Researcher: What is the starting design, and how does it sit on its target, a MIP18 family-like domain-containing protein from Myxococcota?

Target: MSDQPLPLKELDEVLEDLVTLLKNPDVGAELTARGVNVSLAIVGAEGLAAYVHGDKERAADDLLTVGEEIKSRLAQSGSEEKPS

Starting minibinder: MSAEELIEAFLSIFASKSKEEEKKNLKNFFKALKEIKGVSDEDLKEFIEFFEEVDEEFKEFLEEVLKEL

Co-folded model of the target and the binder:
Amino acid sequence: MSDQPLPLKELDEVLEDLVTLLKNPDVGAELTARGVNVSLAIVGAEGLAAYVHGDKERAADDLLTVGEEIKSRLAQSGSEEKPS
Amino acid sequence: MSAEELIEAFLSIFASKSKEEEKKNLKNFFKALKEIKGVSDEDLKEFIEFFEEVDEEFKEFLEEVLKEL
Repeated sequence: MSDQPLPLKELDEVLEDLVTLLKNPDVGAELTARGVNVSLAIVGAEGLAAYVHGDKERAADDLLTVGEEIKSRLAQSGSEEKPS
Repeated sequence: MSAEELIEAFLSIFASKSKEEEKKNLKNFFKALKEIKGVSDEDLKEFIEFFEEVDEEFKEFLEEVLKEL
């Protein structure tokens, strides 16, 4: 009973609860102290929730934001060498 | 797998400090997603293909992650 996998349609509720949790200032501060990019995590959770709901226009907007930011961070890490 | 474990895997994506850590954390998140009842390998492929309309370069990154599953 306690080992039951999370059903896909309950994933939406988990993601909505996560968005609410991430928007809590005390939680956000704690996660930021742990190194989490909380504002990006909120966008990612909203985008994934929209995708699960079938709202692909909203999902595309949010996930584009996430993908662009992750890609930008990866590019900055990979090109630390600057010309003199 | 609990909802708490899924949330931790998800949040780790946004705490990564390097490209290799990002890939590792995304891999762990996709593994967690596959443990959700009703999520298949085809569902994950469709999700990644959705990124083709969004950001093709990021889609290619996610495809590399999926291959390592």

Modeller: Its four helices meet a largely helical, hydrophobic surface. Binder Phe10 and Phe14 in helix 1 cover the region around target Ala41 and Ala45, while binder Phe47 and Phe50 in helix 3 lie against target Tyr51 and Leu63. Binder Asp55 and Glu57 form salt bridges with target Lys71. All structures and binding effects here are computed predictions rather than measurements.

Researcher: What happens with the binder swaps Phe14Leu/Phe29Val?

Modeller: Predicted affinity falls sharply, and no reliable pose emerges. Binder Phe14 packed against target Leu40, Ala41 and Val66, and binder Phe29 against target Leu48. Smaller side chains may underfill these places, though either swap could be responsible.

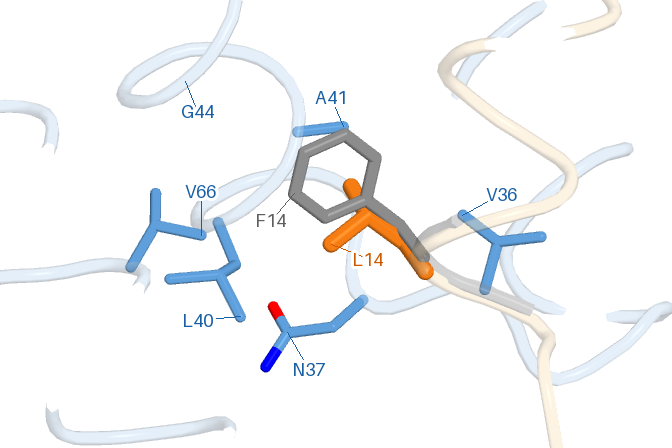
Phe14Leu near target Leu40, Ala41 and Val66, with the old side chain gray, the new orange and target residues blue. Dashes in these pictures mark polar contacts in a single prediction; some don't hold up in repeat predictions, and the text doesn't count them.

Researcher: And Ala3Val/Leu11Phe in helix 1?

Modeller: The pair is predicted to destabilize the complex severely, leaving its arrangement uncertain. Binder Ala3 rested on target Val14, and binder Leu11 on target Leu22 and Leu31. Added bulk may crowd either site.

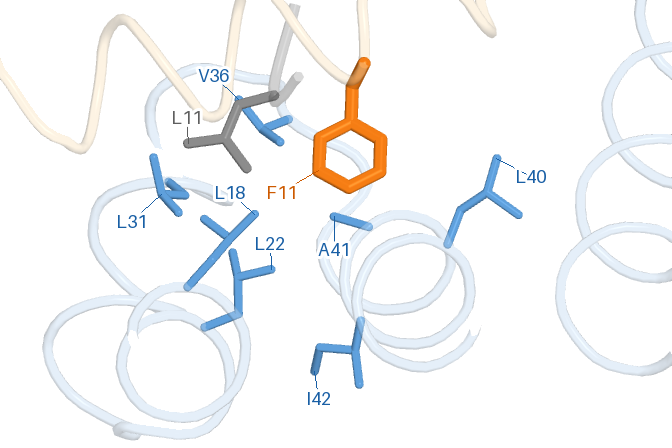
Leu11Phe beside target Leu18, Leu22 and Leu31.

Researcher: What about Lys19Glu/Asp55Thr?

Modeller: This is predicted to be harmless, without benefit, so the working design stays. Binder residue 19 loosens its contact with target Leu74. Loop residue 55 trades its salt bridge to target Lys71 for packing on target Leu64, suggesting that bridge is dispensable.

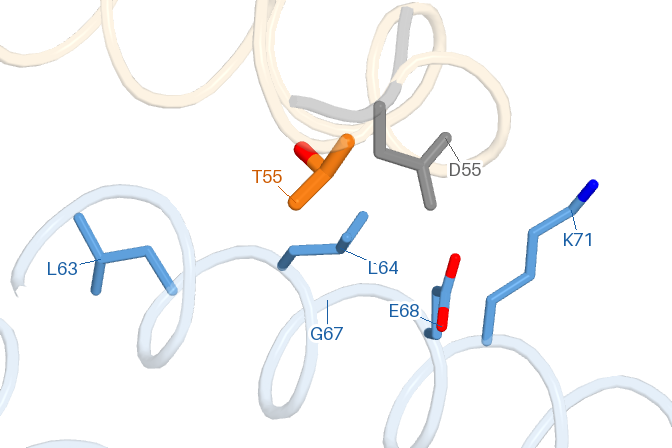
Asp55Thr near target Leu64 and Lys71.

Researcher: How does Leu6Tyr/Asp55His fare?

Modeller: It is predicted to be very harmful, with no dependable pose. Binder Leu6 in helix 1 only brushed target Leu6 and Leu11. Histidine removes the acid facing target Lys71, but so did threonine, so charge alone is an unlikely explanation.

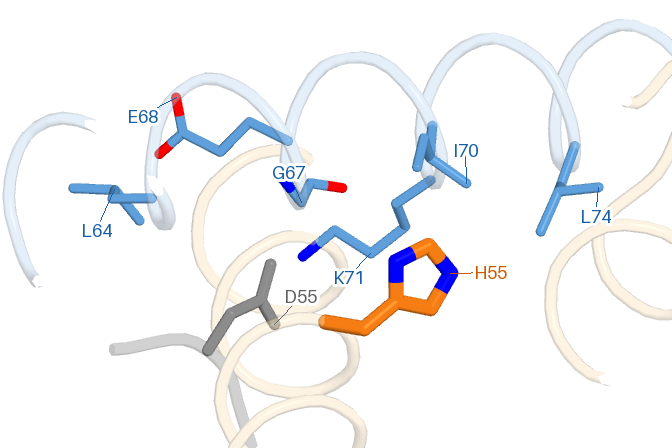
Asp55His, laid onto the earlier pose, near target Glu68 and Lys71.

Researcher: And Ala3Pro/Ile36Leu/Asp55Leu?

Modeller: Predicted affinity drops steeply, and the binder cannot be placed with confidence. Proline could disturb helix 1 beside target Val14, binder residue 36 changes shape where its loop met target Leu8 and Leu11, and residue 55 again loses its charge. Their effects cannot be separated.

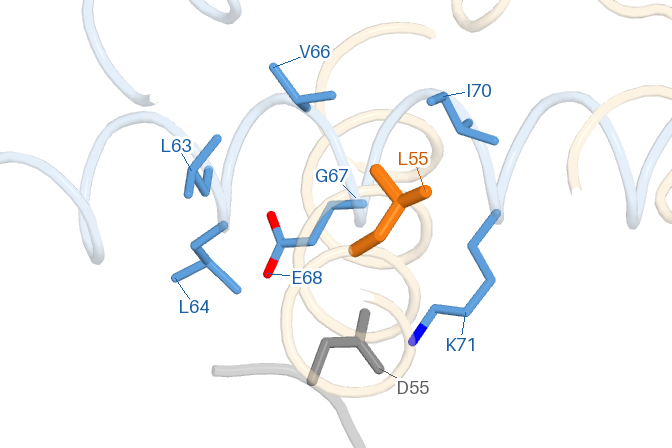
Asp55Leu, laid onto the earlier pose, near target Leu64 and Lys71.

Researcher: What does Phe10Met/Leu11Tyr/Lys37Tyr do?

Modeller: It is predicted to destabilize the complex greatly, with no trustworthy pose. Binder Phe10 covered target Leu18, Gly44 and Ala45, a shallow surface suited to a flat ring. Binder Lys37 made backbone hydrogen bonds with target Leu6 and Leu8. An aromatic at binder position 11 again accompanies a loss, though never alone.

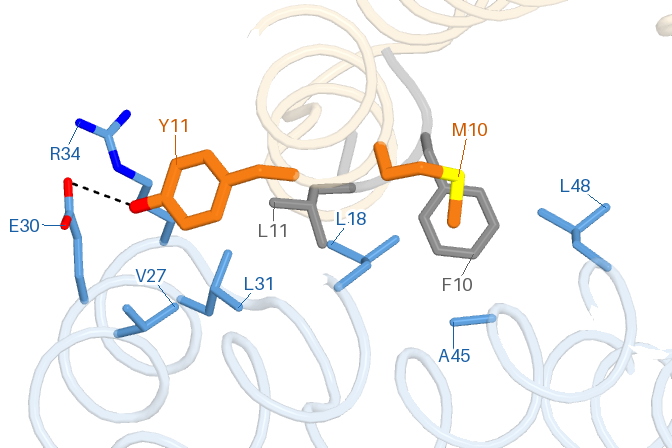
Leu11Tyr and Phe10Met near target Leu18, Leu31 and Ala45.

Researcher: What about Leu6Phe/Glu57Gln?

Modeller: Predicted affinity holds about level, and neither swap is kept. Binder Phe6 packs more fully on target Leu6 and Leu11, while Gln57 in helix 4 loses the bridge to target Lys71. Binder Glu22 gains one with target Arg73, so gains and losses may cancel.

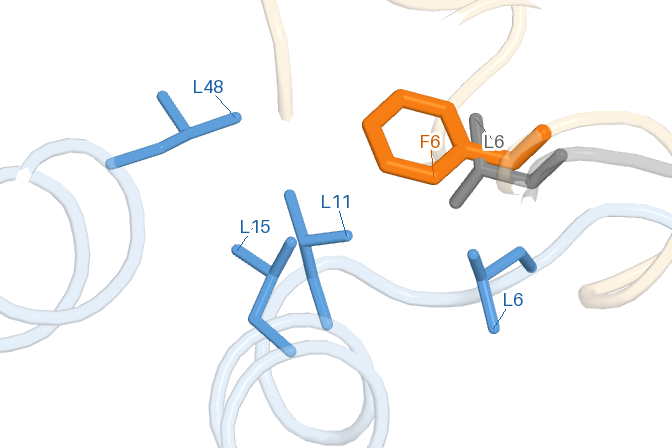
Leu6Phe beside target Leu6 and Leu11.

Researcher: And Ala15Met/Glu35Arg/Phe51Met?

Modeller: The set is predicted to be harmless but no better, and is left behind. Binder Met15 keeps alanine's contact with target Val36, Arg35 loses a faint one with target Pro5, and Met51 only grazes target Leu63. The binder's ring at 51 seems replaceable.

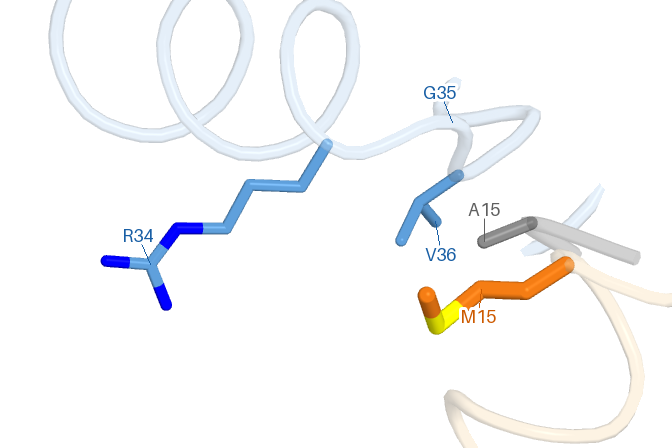
Ala15Met near target Arg34, Gly35 and Val36.

Researcher: How about Lys37Ile/Phe50Ile/Val54Trp?

Modeller: A large fall in affinity is predicted, and the pose is unresolved. Besides altering the loop at 37, this shrinks binder Phe50, which spanned target Tyr51, Lys56, Ala59, Ala60 and Leu63. Tryptophan may also be too large where binder Val54 met target Ala60 and Leu64.

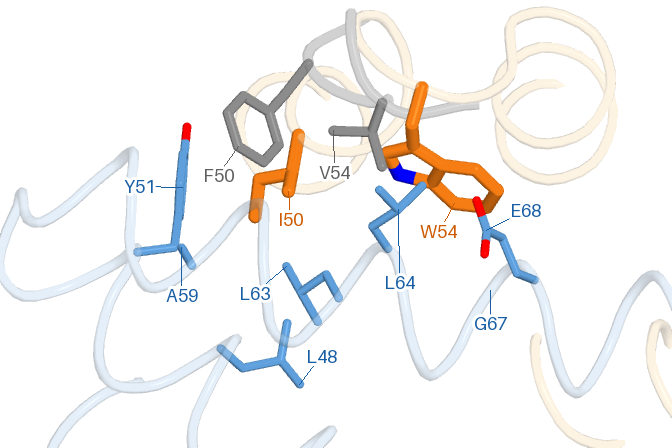
Phe50Ile and Val54Trp near target Tyr51, Ala59, Leu63 and Leu64.

Researcher: What comes of Lys17Gly/Glu22Leu/Phe58Met?

Modeller: Predicted affinity rises, and this becomes the working design. Binder residue 17, previously without steady contact, now brushes target Leu74 and Ser77. Binder Leu22 touches target Ile70 and Leu74 more lightly than glutamate did, and Met58 keeps target Gly67 but leaves Ile70. Binder Phe10 and Val54 gain packing on target Ala41 and Leu63, respectively. Glycine may let the loop settle, but no swap can be credited individually.

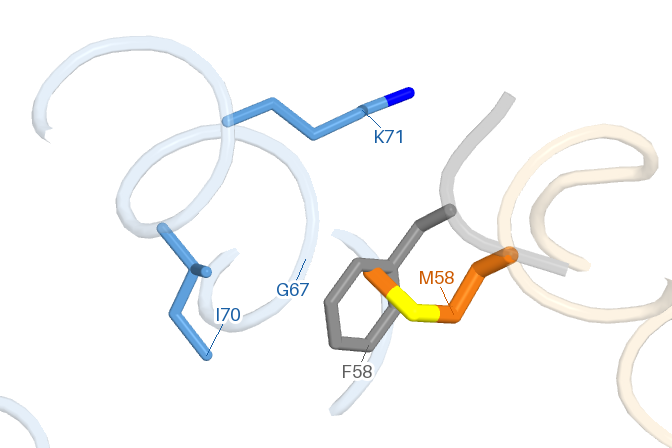
Phe58Met near target Gly67, Ile70 and Lys71.

Researcher: From there, what about Leu6Ile/Met58Lys?

Modeller: These swaps are predicted to be very harmful, and no convincing pose remains. Binder Leu6 only skimmed target Leu11 and Val14. Lysine puts a charge where binder Met58 packed on target Gly67, near target Lys71, which may be unfavorable.

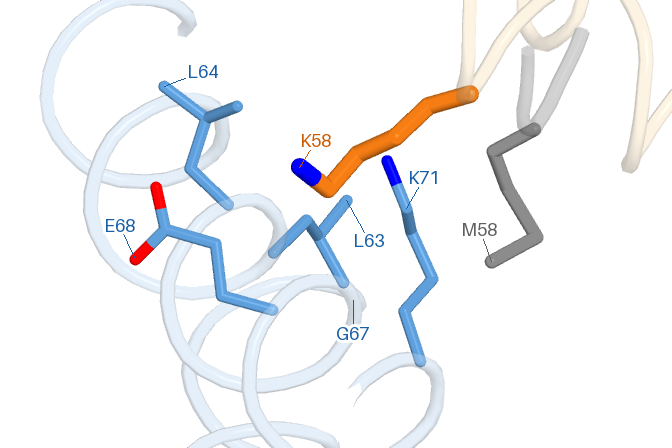
Met58Lys near target Leu64, Gly67 and Lys71.

Researcher: And Ala3Glu/Lys19Glu/Glu53Lys?

Modeller: Predicted affinity is essentially unchanged, although the pose shifts, and the working design stands. Binder Glu3 packs on target Val14, which alanine now only brushed. Binder residue 19 grazes target Leu74 with either charge, and residue 53 has no steady contact either way.

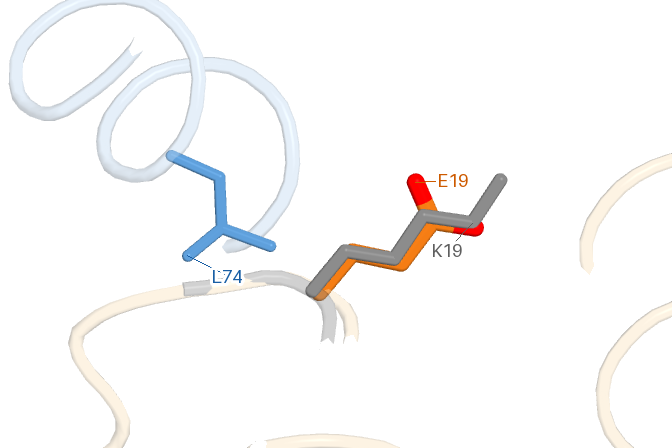
Lys19Glu beside target Leu74.

Researcher: What about Ala3Glu/Lys19Glu/Lys24Arg?

Modeller: That too is predicted to be harmless, with no gain to carry forward. The glutamates behave as before, and binder residue 24 in helix 2 stays clear of the target. These peripheral positions appear tolerant of such changes.

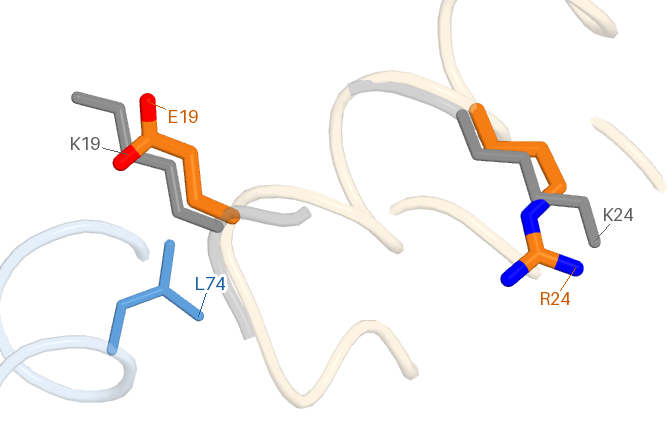
Lys19Glu and Lys24Arg, with target Leu74.

Researcher: How does Met1Ser/Glu46Asp do?

Modeller: It is predicted to stabilize the complex greatly and becomes the working design. Direct contacts do not explain this: binder residue 1 makes no steady contact, and residue 46 in helix 3 just grazes target Tyr51, before and after. Elsewhere, binder Ala3, Ile36 and Val39 gain packing on target Val14, Glu10 and Leu11, respectively, while binder Leu11 and Phe29 lose some. The binder may be seated slightly differently.

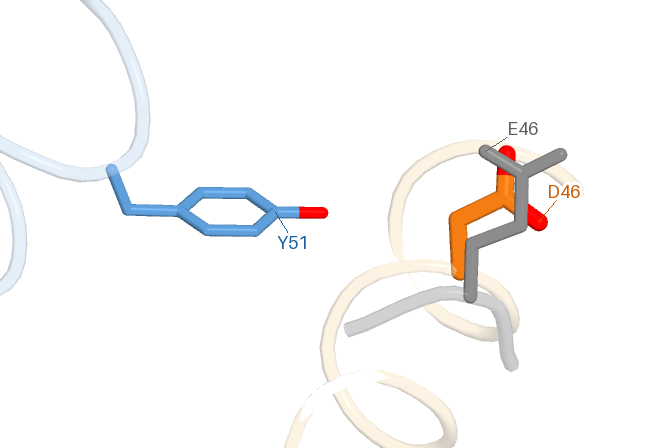
Glu46Asp beside target Tyr51.

Researcher: And Ile13Ala/Leu33Met/Lys37Tyr on that background?

Modeller: Predicted affinity falls a long way. Binder Tyr37 packs on target Glu10, Leu11 and Val14, where lysine only brushed Glu10. However, binder Met33 retreats from target Leu11, Ile36 and Val39 lose it, and Ala13 gives up a light contact with target Ile70. The new ring may displace its neighbors.

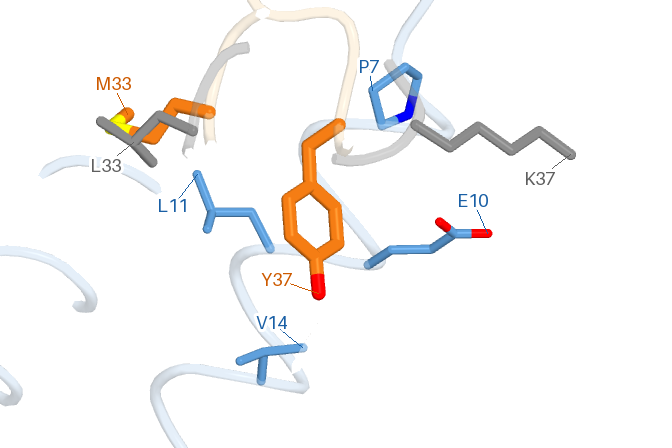
Lys37Tyr and Leu33Met near target Glu10, Leu11 and Val14.

Researcher: What about Ala3Leu/Ala15Arg?

Modeller: The pair is predicted to be harmful. Both keep their contacts, with binder Leu3 adding target Glu10 and Arg15 adding target Gly35, but binder Glu8 loses a salt bridge to target Arg34. Since methionine was tolerated at 15, arginine's charge is a likelier problem there than its length.

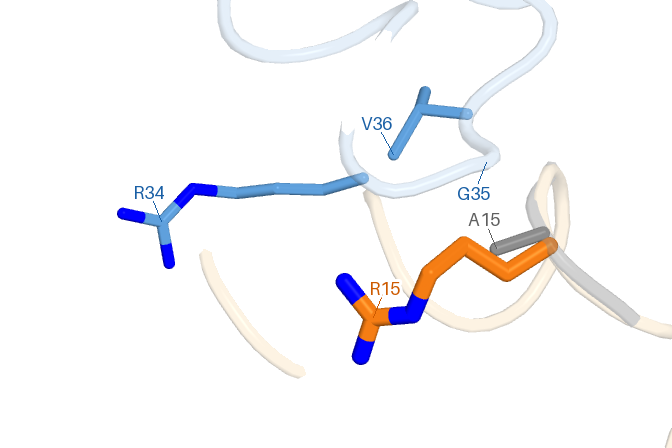
Ala15Arg near target Arg34, Gly35 and Val36.

Researcher: And Ile36Ser/Phe50Ile/Glu57Ala?

Modeller: This design is predicted to destabilize the complex severely. Binder Ser36 loses target Glu10 and Leu11, Ile50 no longer reaches target Lys56 or Leu63, and Ala57 cannot pair with target Lys71. An earlier design tolerated losing that bridge, so the missing packing is the stronger suspect.

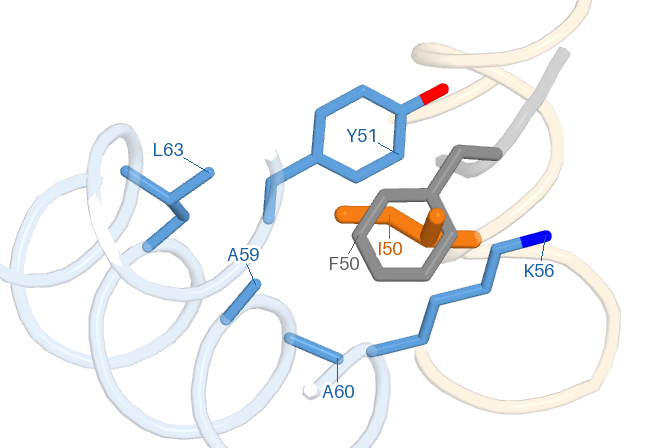
Phe50Ile among target Tyr51, Lys56, Ala59, Ala60 and Leu63.

Researcher: What does Asp43Glu/Asp46Glu/Glu49Asp do in helix 3?

Modeller: Predicted affinity falls, although every charge is preserved. Binder residue 43 still skims target Leu8, now also Pro7, residue 46 still grazes target Tyr51, and residue 49 stays out of contact. Binder Ala3, Phe10 and Ile36 lose some packing, so the effect may be indirect.

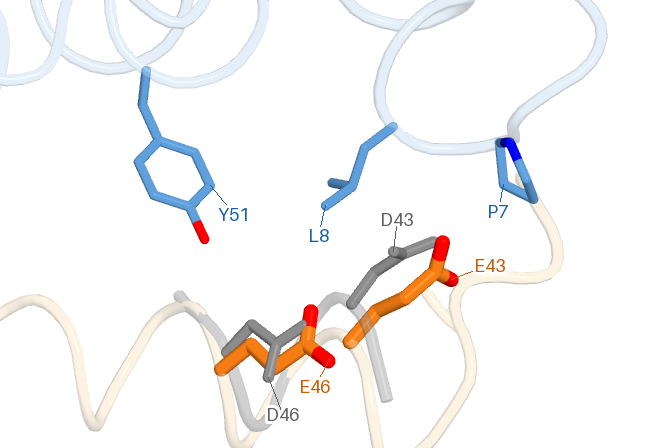
Asp43Glu and Asp46Glu near target Pro7, Leu8 and Tyr51.

Researcher: And Asp46Asn/Phe47Leu?

Modeller: These are predicted to be harmful. Binder Asn46 grazes target Tyr51 as aspartate did. Binder Leu47 still packs on that tyrosine, but loses phenylalanine's backbone hydrogen bond to it and its reach to target Leu48 and Leu63. Leucine may be too short, and binder Glu8 also loses its bridge to target Arg34.

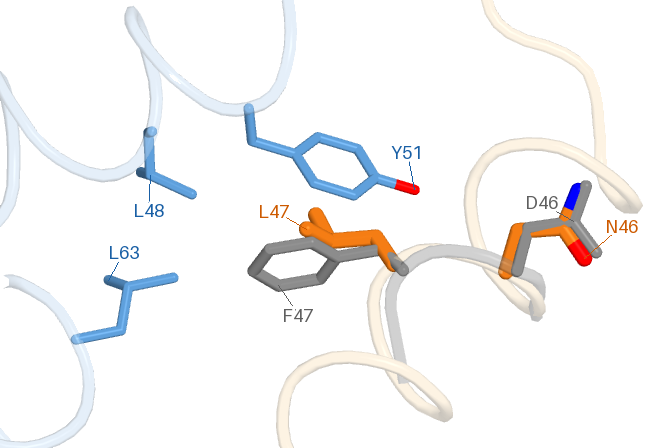
Phe47Leu and Asp46Asn near target Leu48, Tyr51 and Leu63.

Researcher: Which design comes out best overall?

Modeller: The one carrying Met1Ser/Lys17Gly/Glu22Leu/Glu46Asp/Phe58Met, with a confidently modelled interface and predicted affinity far above the start.

Final minibinder: SSAEELIEAFLSIFASGSKEELKKNLKNFFKALKEIKGVSDEDLKDFIEFFEEVDEEMKEFLEEVLKEL

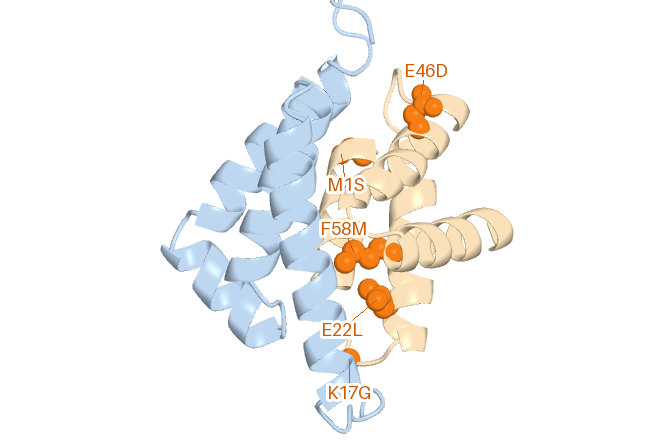
The whole final complex, with the target pale blue, the binder pale orange and side chains that differ from the start as orange spheres.

Researcher: So what does this target want from a binder?

Modeller: The predictions favor broad hydrophobic coverage, led by binder phenylalanines: 10 over target Leu18, Gly44 and Ala45, 14 against target Leu40, Ala41 and Val66, and 47 and 50 around target Tyr51 and Leu63. Aliphatic binder residues complete the fit, with Ile7 on target Val14 and Leu18, Leu11 on target Leu31, Leu33, Ile36 and Val39 around target Leu11, and Val54 and Met58 by target Leu64.

They also favor keeping binder Glu8 paired with target Arg34, whereas the bridges to target Lys71 look more negotiable. Binder Gly17, whose backbone hydrogen-bonds to target Ser79, is worth retaining along with Ser1, Leu22 and Asp46, though their individual contributions are unknown.

Because the swaps came in groups, the cautions are inferences. In the binder, the predictions argue against shrinking the four main rings, putting aromatics at 11, 37 or 54, making 36 small and polar, or placing positive charge at 15 or 58.